Researcher: The target is DNA topoisomerase IV from Flavobacteriaceae, possibly a single domain: MKWKHVLFSIYTLLFLSCVRGPNRECSQYKNGEFIFKTELNGELQESTFRRFGALEIDDYNGKIDSASVKWINDCEYILKSLNPKSISEKKPLHFKILSTTDSSYTFEYGLLNAENRLIGTAVKLK

The starting antibody Fv, numbered sequentially along each chain, is: VH: EVQLVESGGGLVKPGGSLKLSCAASGFTVINYAMSWVRQSPEKRLEWVAEVEKGEDDTYYPDTLTGRFTISRDNAKNTLYLEMTSLRSEDTAMYYCASQGRRSRYWGQGTLVTVSA VL: DIVMTQSPSSLAVSVGEKVTMSCRSSQSLAKLSPEFQLLAWFQQKPGQSPKMLIYWADSRASGVPDRFTGSGSGTDFTLTISSVQAEDLAVYYCKQYKDGYTFGGGTKLEIK

Modelled complex:
Amino acid sequence: MKWKHVLFSIYTLLFLSCVRGPNRECSQYKNGEFIFKTELNGELQESTFRRFGALEIDDYNGKIDSASVKWINDCEYILKSLNPKSISEKKPLHFKILSTTDSSYTFEYGLLNAENRLIGTAVKLK
Amino acid sequence: EVQLVESGGGLVKPGGSLKLSCAASGFTVINYAMSWVRQSPEKRLEWVAEVEKGEDDTYYPDTLTGRFTISRDNAKNTLYLEMTSLRSEDTAMYYCASQGRRSRYWGQGTLVTVSA
Amino acid sequence: DIVMTQSPSSLAVSVGEKVTMSCRSSQSLAKLSPEFQLLAWFQQKPGQSPKMLIYWADSRASGVPDRFTGSGSGTDFTLTISSVQAEDLAVYYCKQYKDGYTFGGGTKLEIK
């Protein structure tokens, strides 16, 4: 009987160690080429972007946008369009990486200081 | 399952007009930047018109401005190219395509021949 | 307008050989920094419409075999096929998309 409790305790310790908070190793995603997938009006949309230094260039279904990138900390950054076409496009976007894997990150984003946040995942290509 | 089908090509005399259509299935054209590209008998590729995704902004090379008009009908999921004042050098295979780095969707083309 | 010049105009090689072809632009294709080169490569097989192989000068499009490699920056760009296969018989075009769109004249690849 005591042996079974010892085995349960060992498994509990291993499980607790494996389930400590989401993995956030964000620095590996400061530069690279990525695919972001989302759904718009029931249709899968895909964008590819390349981020390097303080710049990002996105291709969203043929719309090429240039933006500045300012990292607030290792896991959060501000994205601001360099060629905005409207007042709404002048507003900065805030991105927060929520978790990472070896090849992807999950993030929330929205207008800076806005309450509504969307969730996305980016897969690093290189 | 994505398909672009061009139509409306044919033989036309110099000075004439022609309207090409590109019917899309498997995706919604307003969600993509769409373009027309032509290929001459000498196999040269030339971009001739573009319309941006989600907006009505259109773009043309300087050499074609005023003669060609791109448009789309979102209800029919169809892209158009209206060509006027046609010249012999406009003879080409005309393709429609989705634009950007994902220009993976091209139609099979429609032939326009401008000859006396 | 940005003029694109390709060379050679044609070449013939045997299966398994390495092929290199050149594309030059009249202006730099870098957008804001050297890491962002707005140059694409297309393949057009006989009787088919063009298909994108490479974007951003050095990124393979989805489904493009590893034997296709894009390189270069500024005004000089290269497409390399490391080991040519029979199905690679095609005309290869470069395209700039920094300011409007301009295609090169093409390089015709034939298989001996």

Modeller: All structures and binding outcomes here are computed predictions, not assay measurements.

Researcher: The first trial is heavy Y32I in CDR-H1, where tyrosine rests against target N61. What happens?

Modeller: It underperforms in silico. No reliable pose emerges, perhaps because branched isoleucine cannot supply the ring's flat surface.

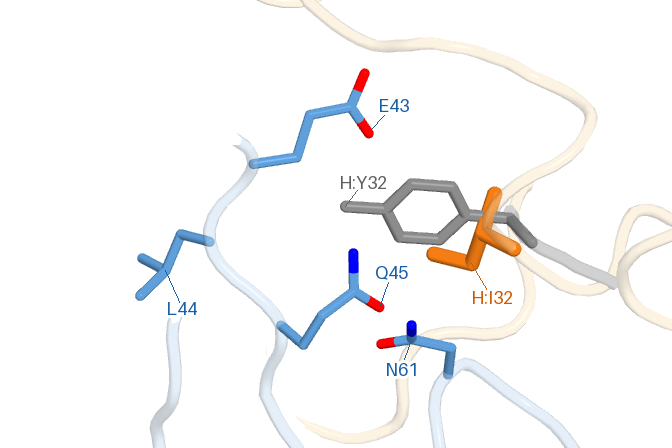
Heavy Y32I near target E43, L44 and N61, with the old side chain gray, the new orange and target residues blue. These views use one predicted model apiece and draw its polar contacts as dashes; some don't hold up in repeat predictions, and the text doesn't count them.

Researcher: What about light F36Y? This CDR-L1 phenylalanine nestles among target R50, F52, L55 and I57.

Modeller: Predicted affinity falls sharply, with no dependable pose. The added hydroxyl probably suits this largely greasy patch poorly.

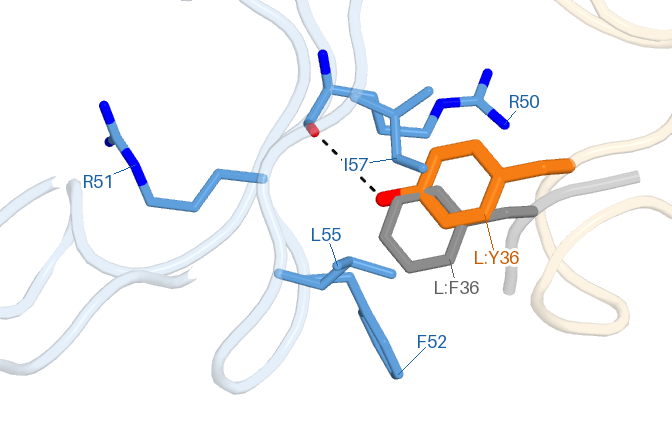
Light F36Y among target R50, F52, L55 and I57.

Researcher: Heavy Q99 in CDR-H3 only grazes target N61 and G62. How does Q99F do?

Modeller: It ranks lower, and its placement is uncertain. A rigid ring may crowd the loop.

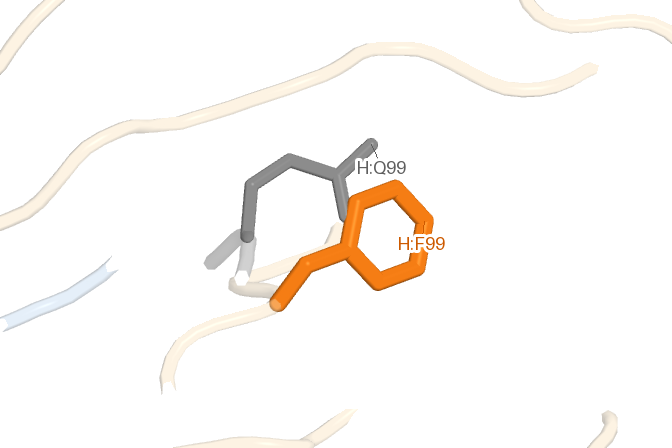
Heavy Q99F, with no target residue close enough to draw.

Researcher: Take heavy T28N with light D58E. The threonine hydrogen-bonds to target E43; the CDR-L2 aspartate forms salt bridges with target R50 and K126.

Modeller: The pair ranks about level, so the parent sequence stays. Asparagine keeps the E43 bonds, while glutamate holds R50 but loses K126, suggesting that contact is dispensable here.

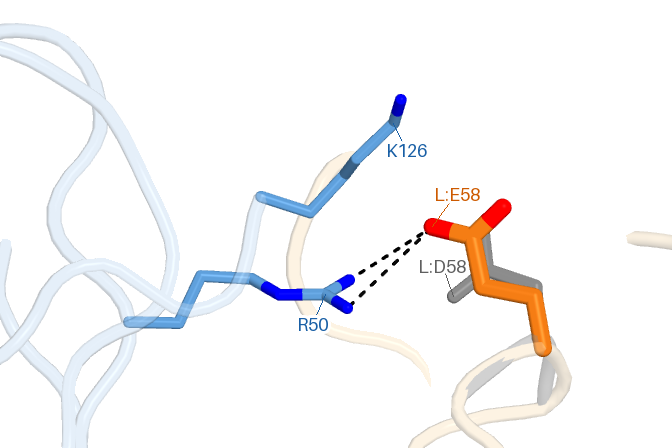
Light D58E beside target R50 and K126.

Researcher: And heavy Y32T with light E35D and D58G? The old residues contact target N61, R50 and F52, and R50 and K126, respectively.

Modeller: This scores far below the parent sequence, without a credible pose. Losing the ring and salt bridges may contribute, but no replacement is isolated.

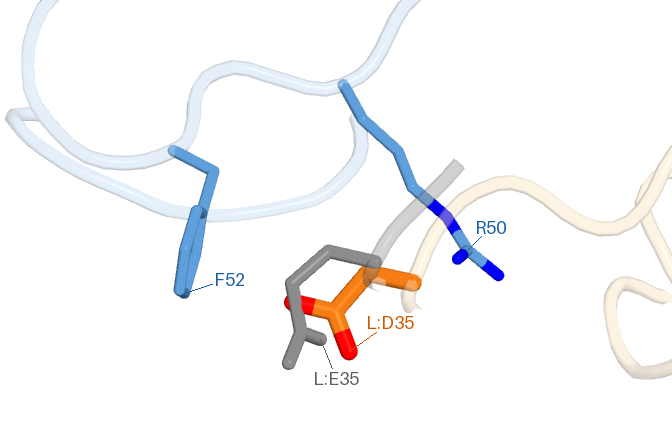
Light E35D beside target R50 and F52.

Researcher: Next come heavy A33S, Q99P and R101T. Alanine bonds backbone to backbone with target N61 and touches G62, glutamine grazes both, and arginine engages target T48 and D59.

Modeller: Predicted affinity rises greatly, and this becomes the parent sequence. Serine keeps alanine's contacts, proline skims G62, and threonine gives up T48 but adds a hydrogen bond to D59. Heavy E52 gains a salt bridge to target K63, while heavy N31 loses its bond to target E43. Proline may stiffen the loop and threonine fit more snugly, though the credit is shared.

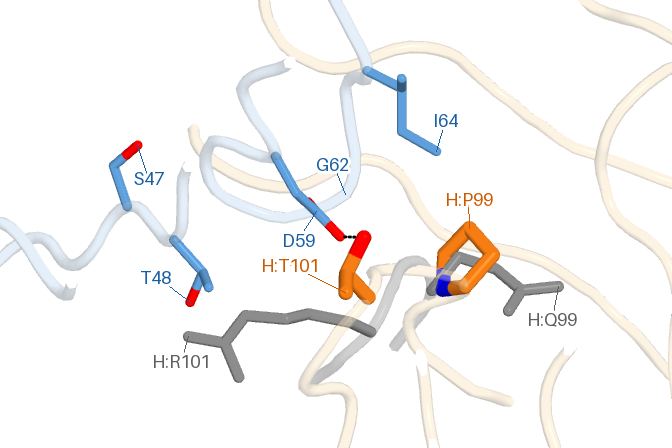
Heavy R101T and Q99P near target T48, D59, G62 and I64.

Researcher: How about heavy R102Y with light S33D? The arginine now lies against target I35 and T48; the serine brushes target L55.

Modeller: They rank far lower, with no trustworthy pose. Removing a positive charge near target acids could hurt, as could placing an acid beside leucine.

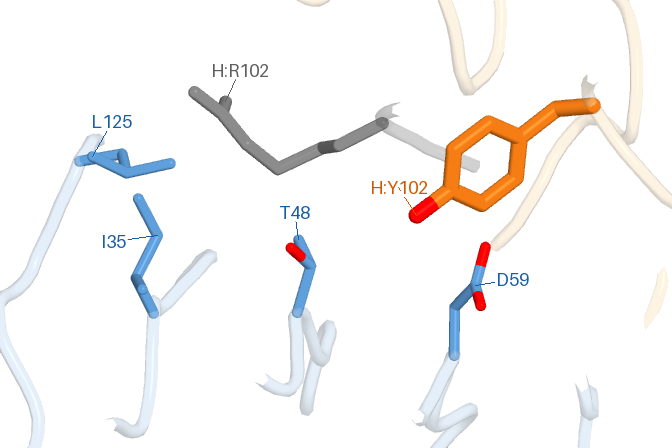
Heavy R102Y, overlaid on the earlier pose, near target I35, T48 and D59.

Researcher: Consider heavy T28R and K53L. Threonine bonds to target E43, and the CDR-H2 lysine leans on target Y60 and K63.

Modeller: The pair outperforms in silico and is carried forward. Arginine keeps a backbone bond to E43 and packs against it; leucine retains lysine's partners. Removing a positive charge beside K63 may help, although heavy E52 loses its salt bridge there and neither replacement is tested alone.

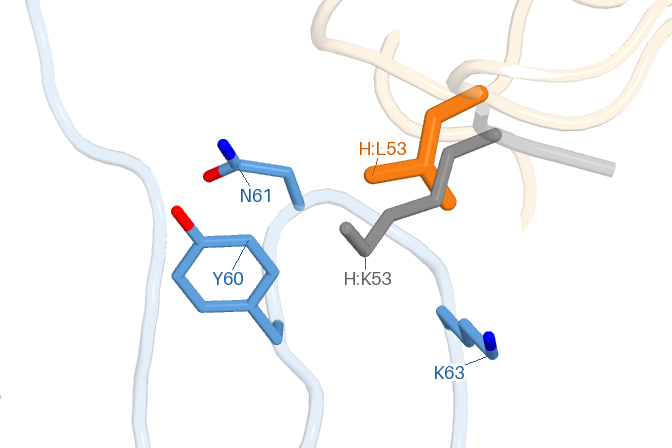
Heavy K53L beside target Y60, N61 and K63.

Researcher: Heavy T101 hydrogen-bonds to target D59 and touches G62 and I64. What does T101H do?

Modeller: It is predicted to diminish binding. Histidine bonds to the G62 backbone and reaches K63, but the D59 bond disappears, and heavy R102 leaves target T48. The new contacts apparently fail to compensate.

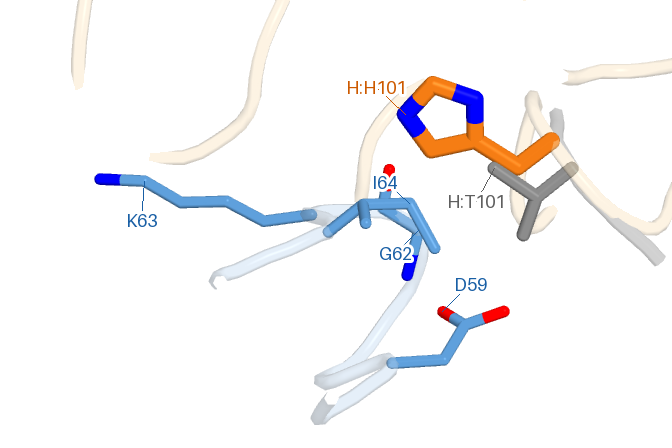
Heavy T101H among target D59, G62, K63 and I64.

Researcher: What of heavy R102S with light L32Y and E35G? Arginine now pairs with target E46 and D59, leucine touches target L55, and glutamate contacts target R50 and F52.

Modeller: Predicted affinity drops steeply, and no pose is convincing. Lost salt bridges are one possible cause, a disturbed CDR-L1 another.

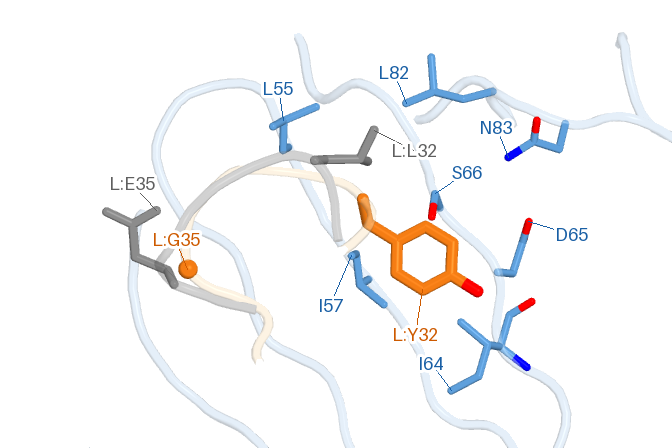
Light L32Y and E35G, overlaid on the earlier pose, near target L55, I57 and L82.

Researcher: Another trial combines heavy L53F and P99H with light Y55F. Leucine meets target Y60 and K63, proline meets target N61, and the framework tyrosine bonds to target E33 and touches T48.

Modeller: It scores below the parent sequence. Heavy F53 trades K63 for target L40, histidine bonds to target G62 through its backbone, and light F55 only skims E33 and T48. These shifts don't identify a cause.

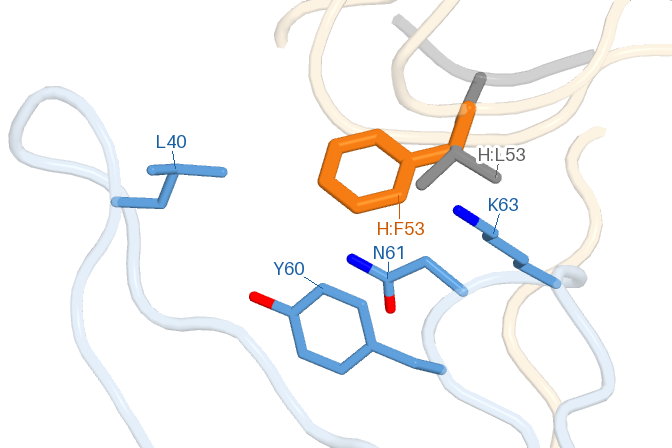
Heavy L53F near target L40, Y60 and K63.

Researcher: And heavy G26P with light F36Y and Y97K? Glycine has no stable contact, phenylalanine sits in the target F52 patch, and the CDR-L3 tyrosine grazes target D59 and I64.

Modeller: They underperform badly in silico, leaving the pose unresolved. F36Y alone did likewise earlier, so it may be sufficient.

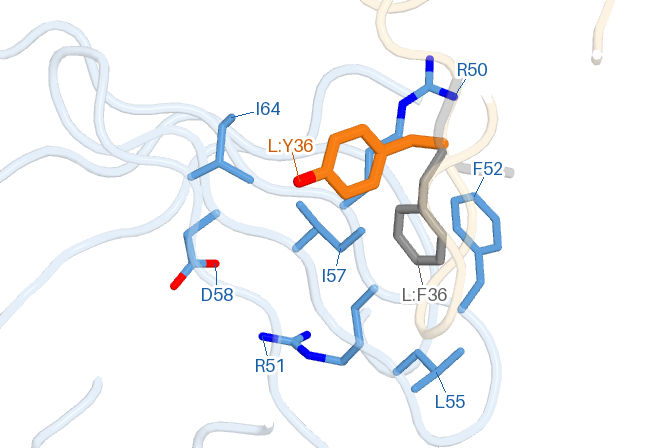
Light F36Y, overlaid on the earlier pose, near target R50, F52, L55 and I57.

Researcher: What if heavy T101P accompanies light Y55R, replacing the residues bonded to target D59 and E33?

Modeller: The design ranks lower. Proline touches target E46 instead, and arginine keeps only target T48. Both hydrogen bonds vanish, and light W56 loses T48, suggesting a less favorable seating.

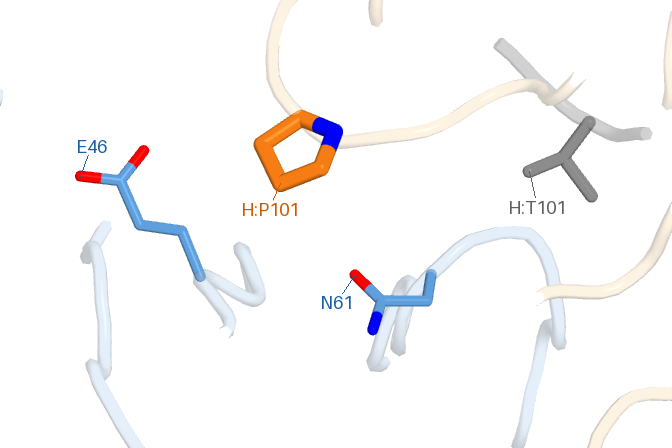
Heavy T101P near target E46 and N61, with the old binder overlaid on the new pose.

Researcher: Now heavy Y32N with light D58G. Tyrosine bonds to the target L44 backbone and touches E46 and N61; aspartate bridges target R50 and K126, close to the like-charged E33.

Modeller: Predicted affinity falls a long way. Asparagine retains only N61, and glycine makes no lasting contact. Both chains probably lose useful anchors.

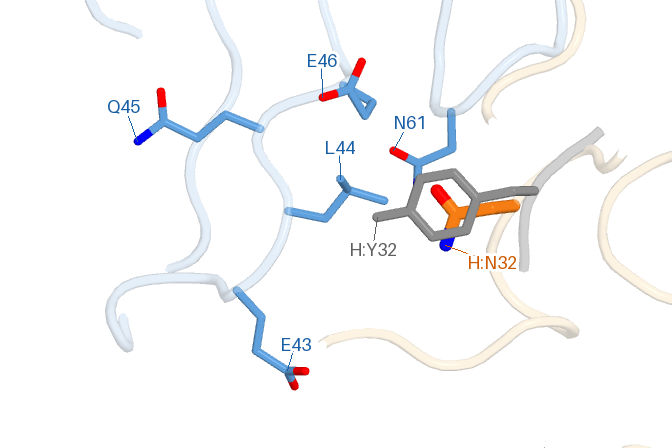
Heavy Y32N near target L44, E46 and N61.

Researcher: How does light Y55S fare, given tyrosine's bond to target E33 and contact with T48?

Modeller: It is predicted to boost binding and becomes the parent sequence. Serine makes no persistent contact, but heavy F27 and Y32 gain packing on target L44, while heavy R28 loses its bond to target E43 and light S59 its bond to target R50. A small residue may let the Fv resettle, as bulky phenylalanine and arginine might not.

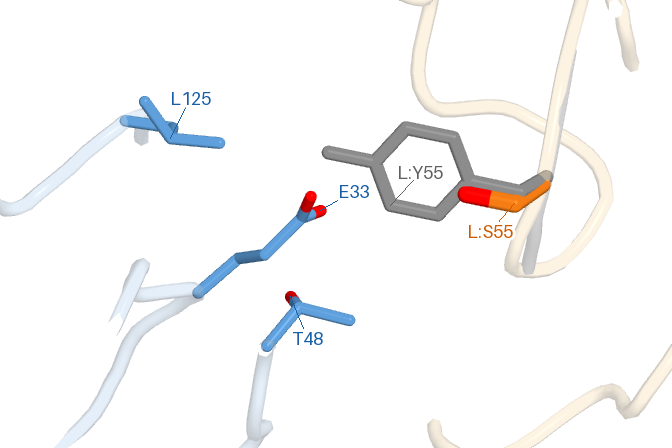
Light Y55S near target E33, T48 and L125.

Researcher: What about heavy N31L and T101W? Asparagine bonds to target E43 and N61, threonine to target D59.

Modeller: They rank much lower, with no reliable placement. Leucine lacks side-chain hydrogen bonding, and tryptophan may be too large; either could matter.

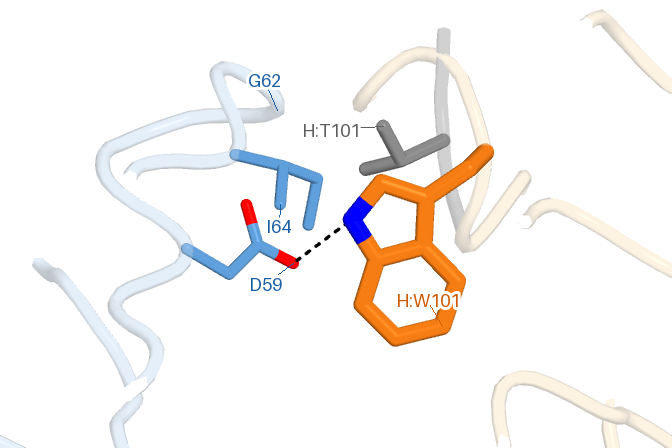
Heavy T101W near target D59, G62 and I64.

Researcher: And light L32T with D58T, where leucine touches target L55 and aspartate pairs with target R50 and K126?

Modeller: This scores far below the parent sequence and yields no clear pose. Reduced hydrophobic contact and the missing charge are both plausible causes.

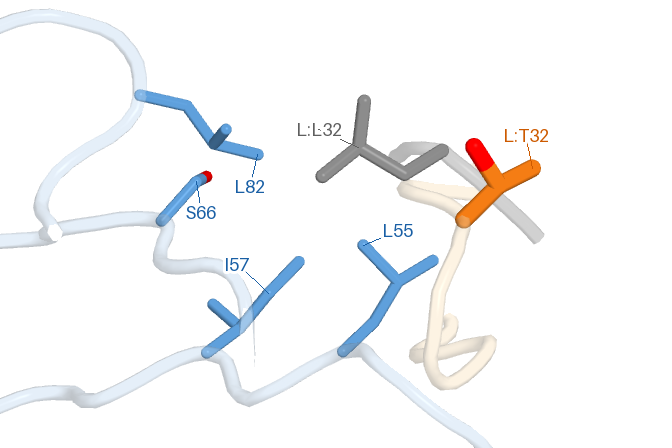
Light L32T, overlaid on the earlier pose, near target L55, I57 and L82.

Researcher: Which design is best overall?

Modeller: The one carrying heavy T28R, A33S, K53L, Q99P and R101T with light Y55S. It ranks far above the start, with a confidently predicted interface: VH: EVQLVESGGGLVKPGGSLKLSCAASGFRVINYSMSWVRQSPEKRLEWVAEVELGEDDTYYPDTLTGRFTISRDNAKNTLYLEMTSLRSEDTAMYYCASPGTRSRYWGQGTLVTVSA VL: DIVMTQSPSSLAVSVGEKVTMSCRSSQSLAKLSPEFQLLAWFQQKPGQSPKMLISWADSRASGVPDRFTGSGSGTDFTLTISSVQAEDLAVYYCKQYKDGYTFGGGTKLEIK

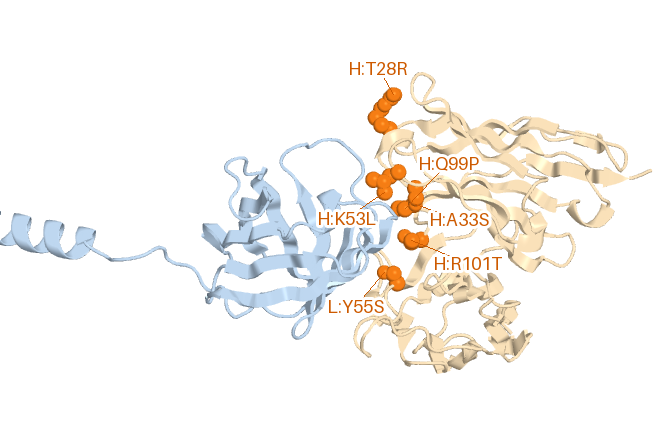
The final complex, target pale blue and binder pale orange, with changed side chains as orange spheres.

Researcher: What does this target want from a binder?

Modeller: The predictions favor hydrophobic light L32, F36 and W56 over the patch formed by target R50, F52, L55 and I57, with an acid at light 58 for R50. On the heavy chain, they favor tyrosine at 32 against target L44, E46 and N61, backbone bonds from 31 and 33 to N61, and a compact hydrogen-bonding residue at 101 for target D59. Arginines at heavy 102 and 104 complement D59 and E46. Proline at heavy 99 and leucine at heavy 53 are supported only in combination, whereas serine at light 55 helps alone.

They disfavor a hydroxyl on light F36, loss of the heavy Y32 ring and larger rings at heavy 99 or 101. Combinations removing the charge at heavy 102 or light 58 also rank poorly.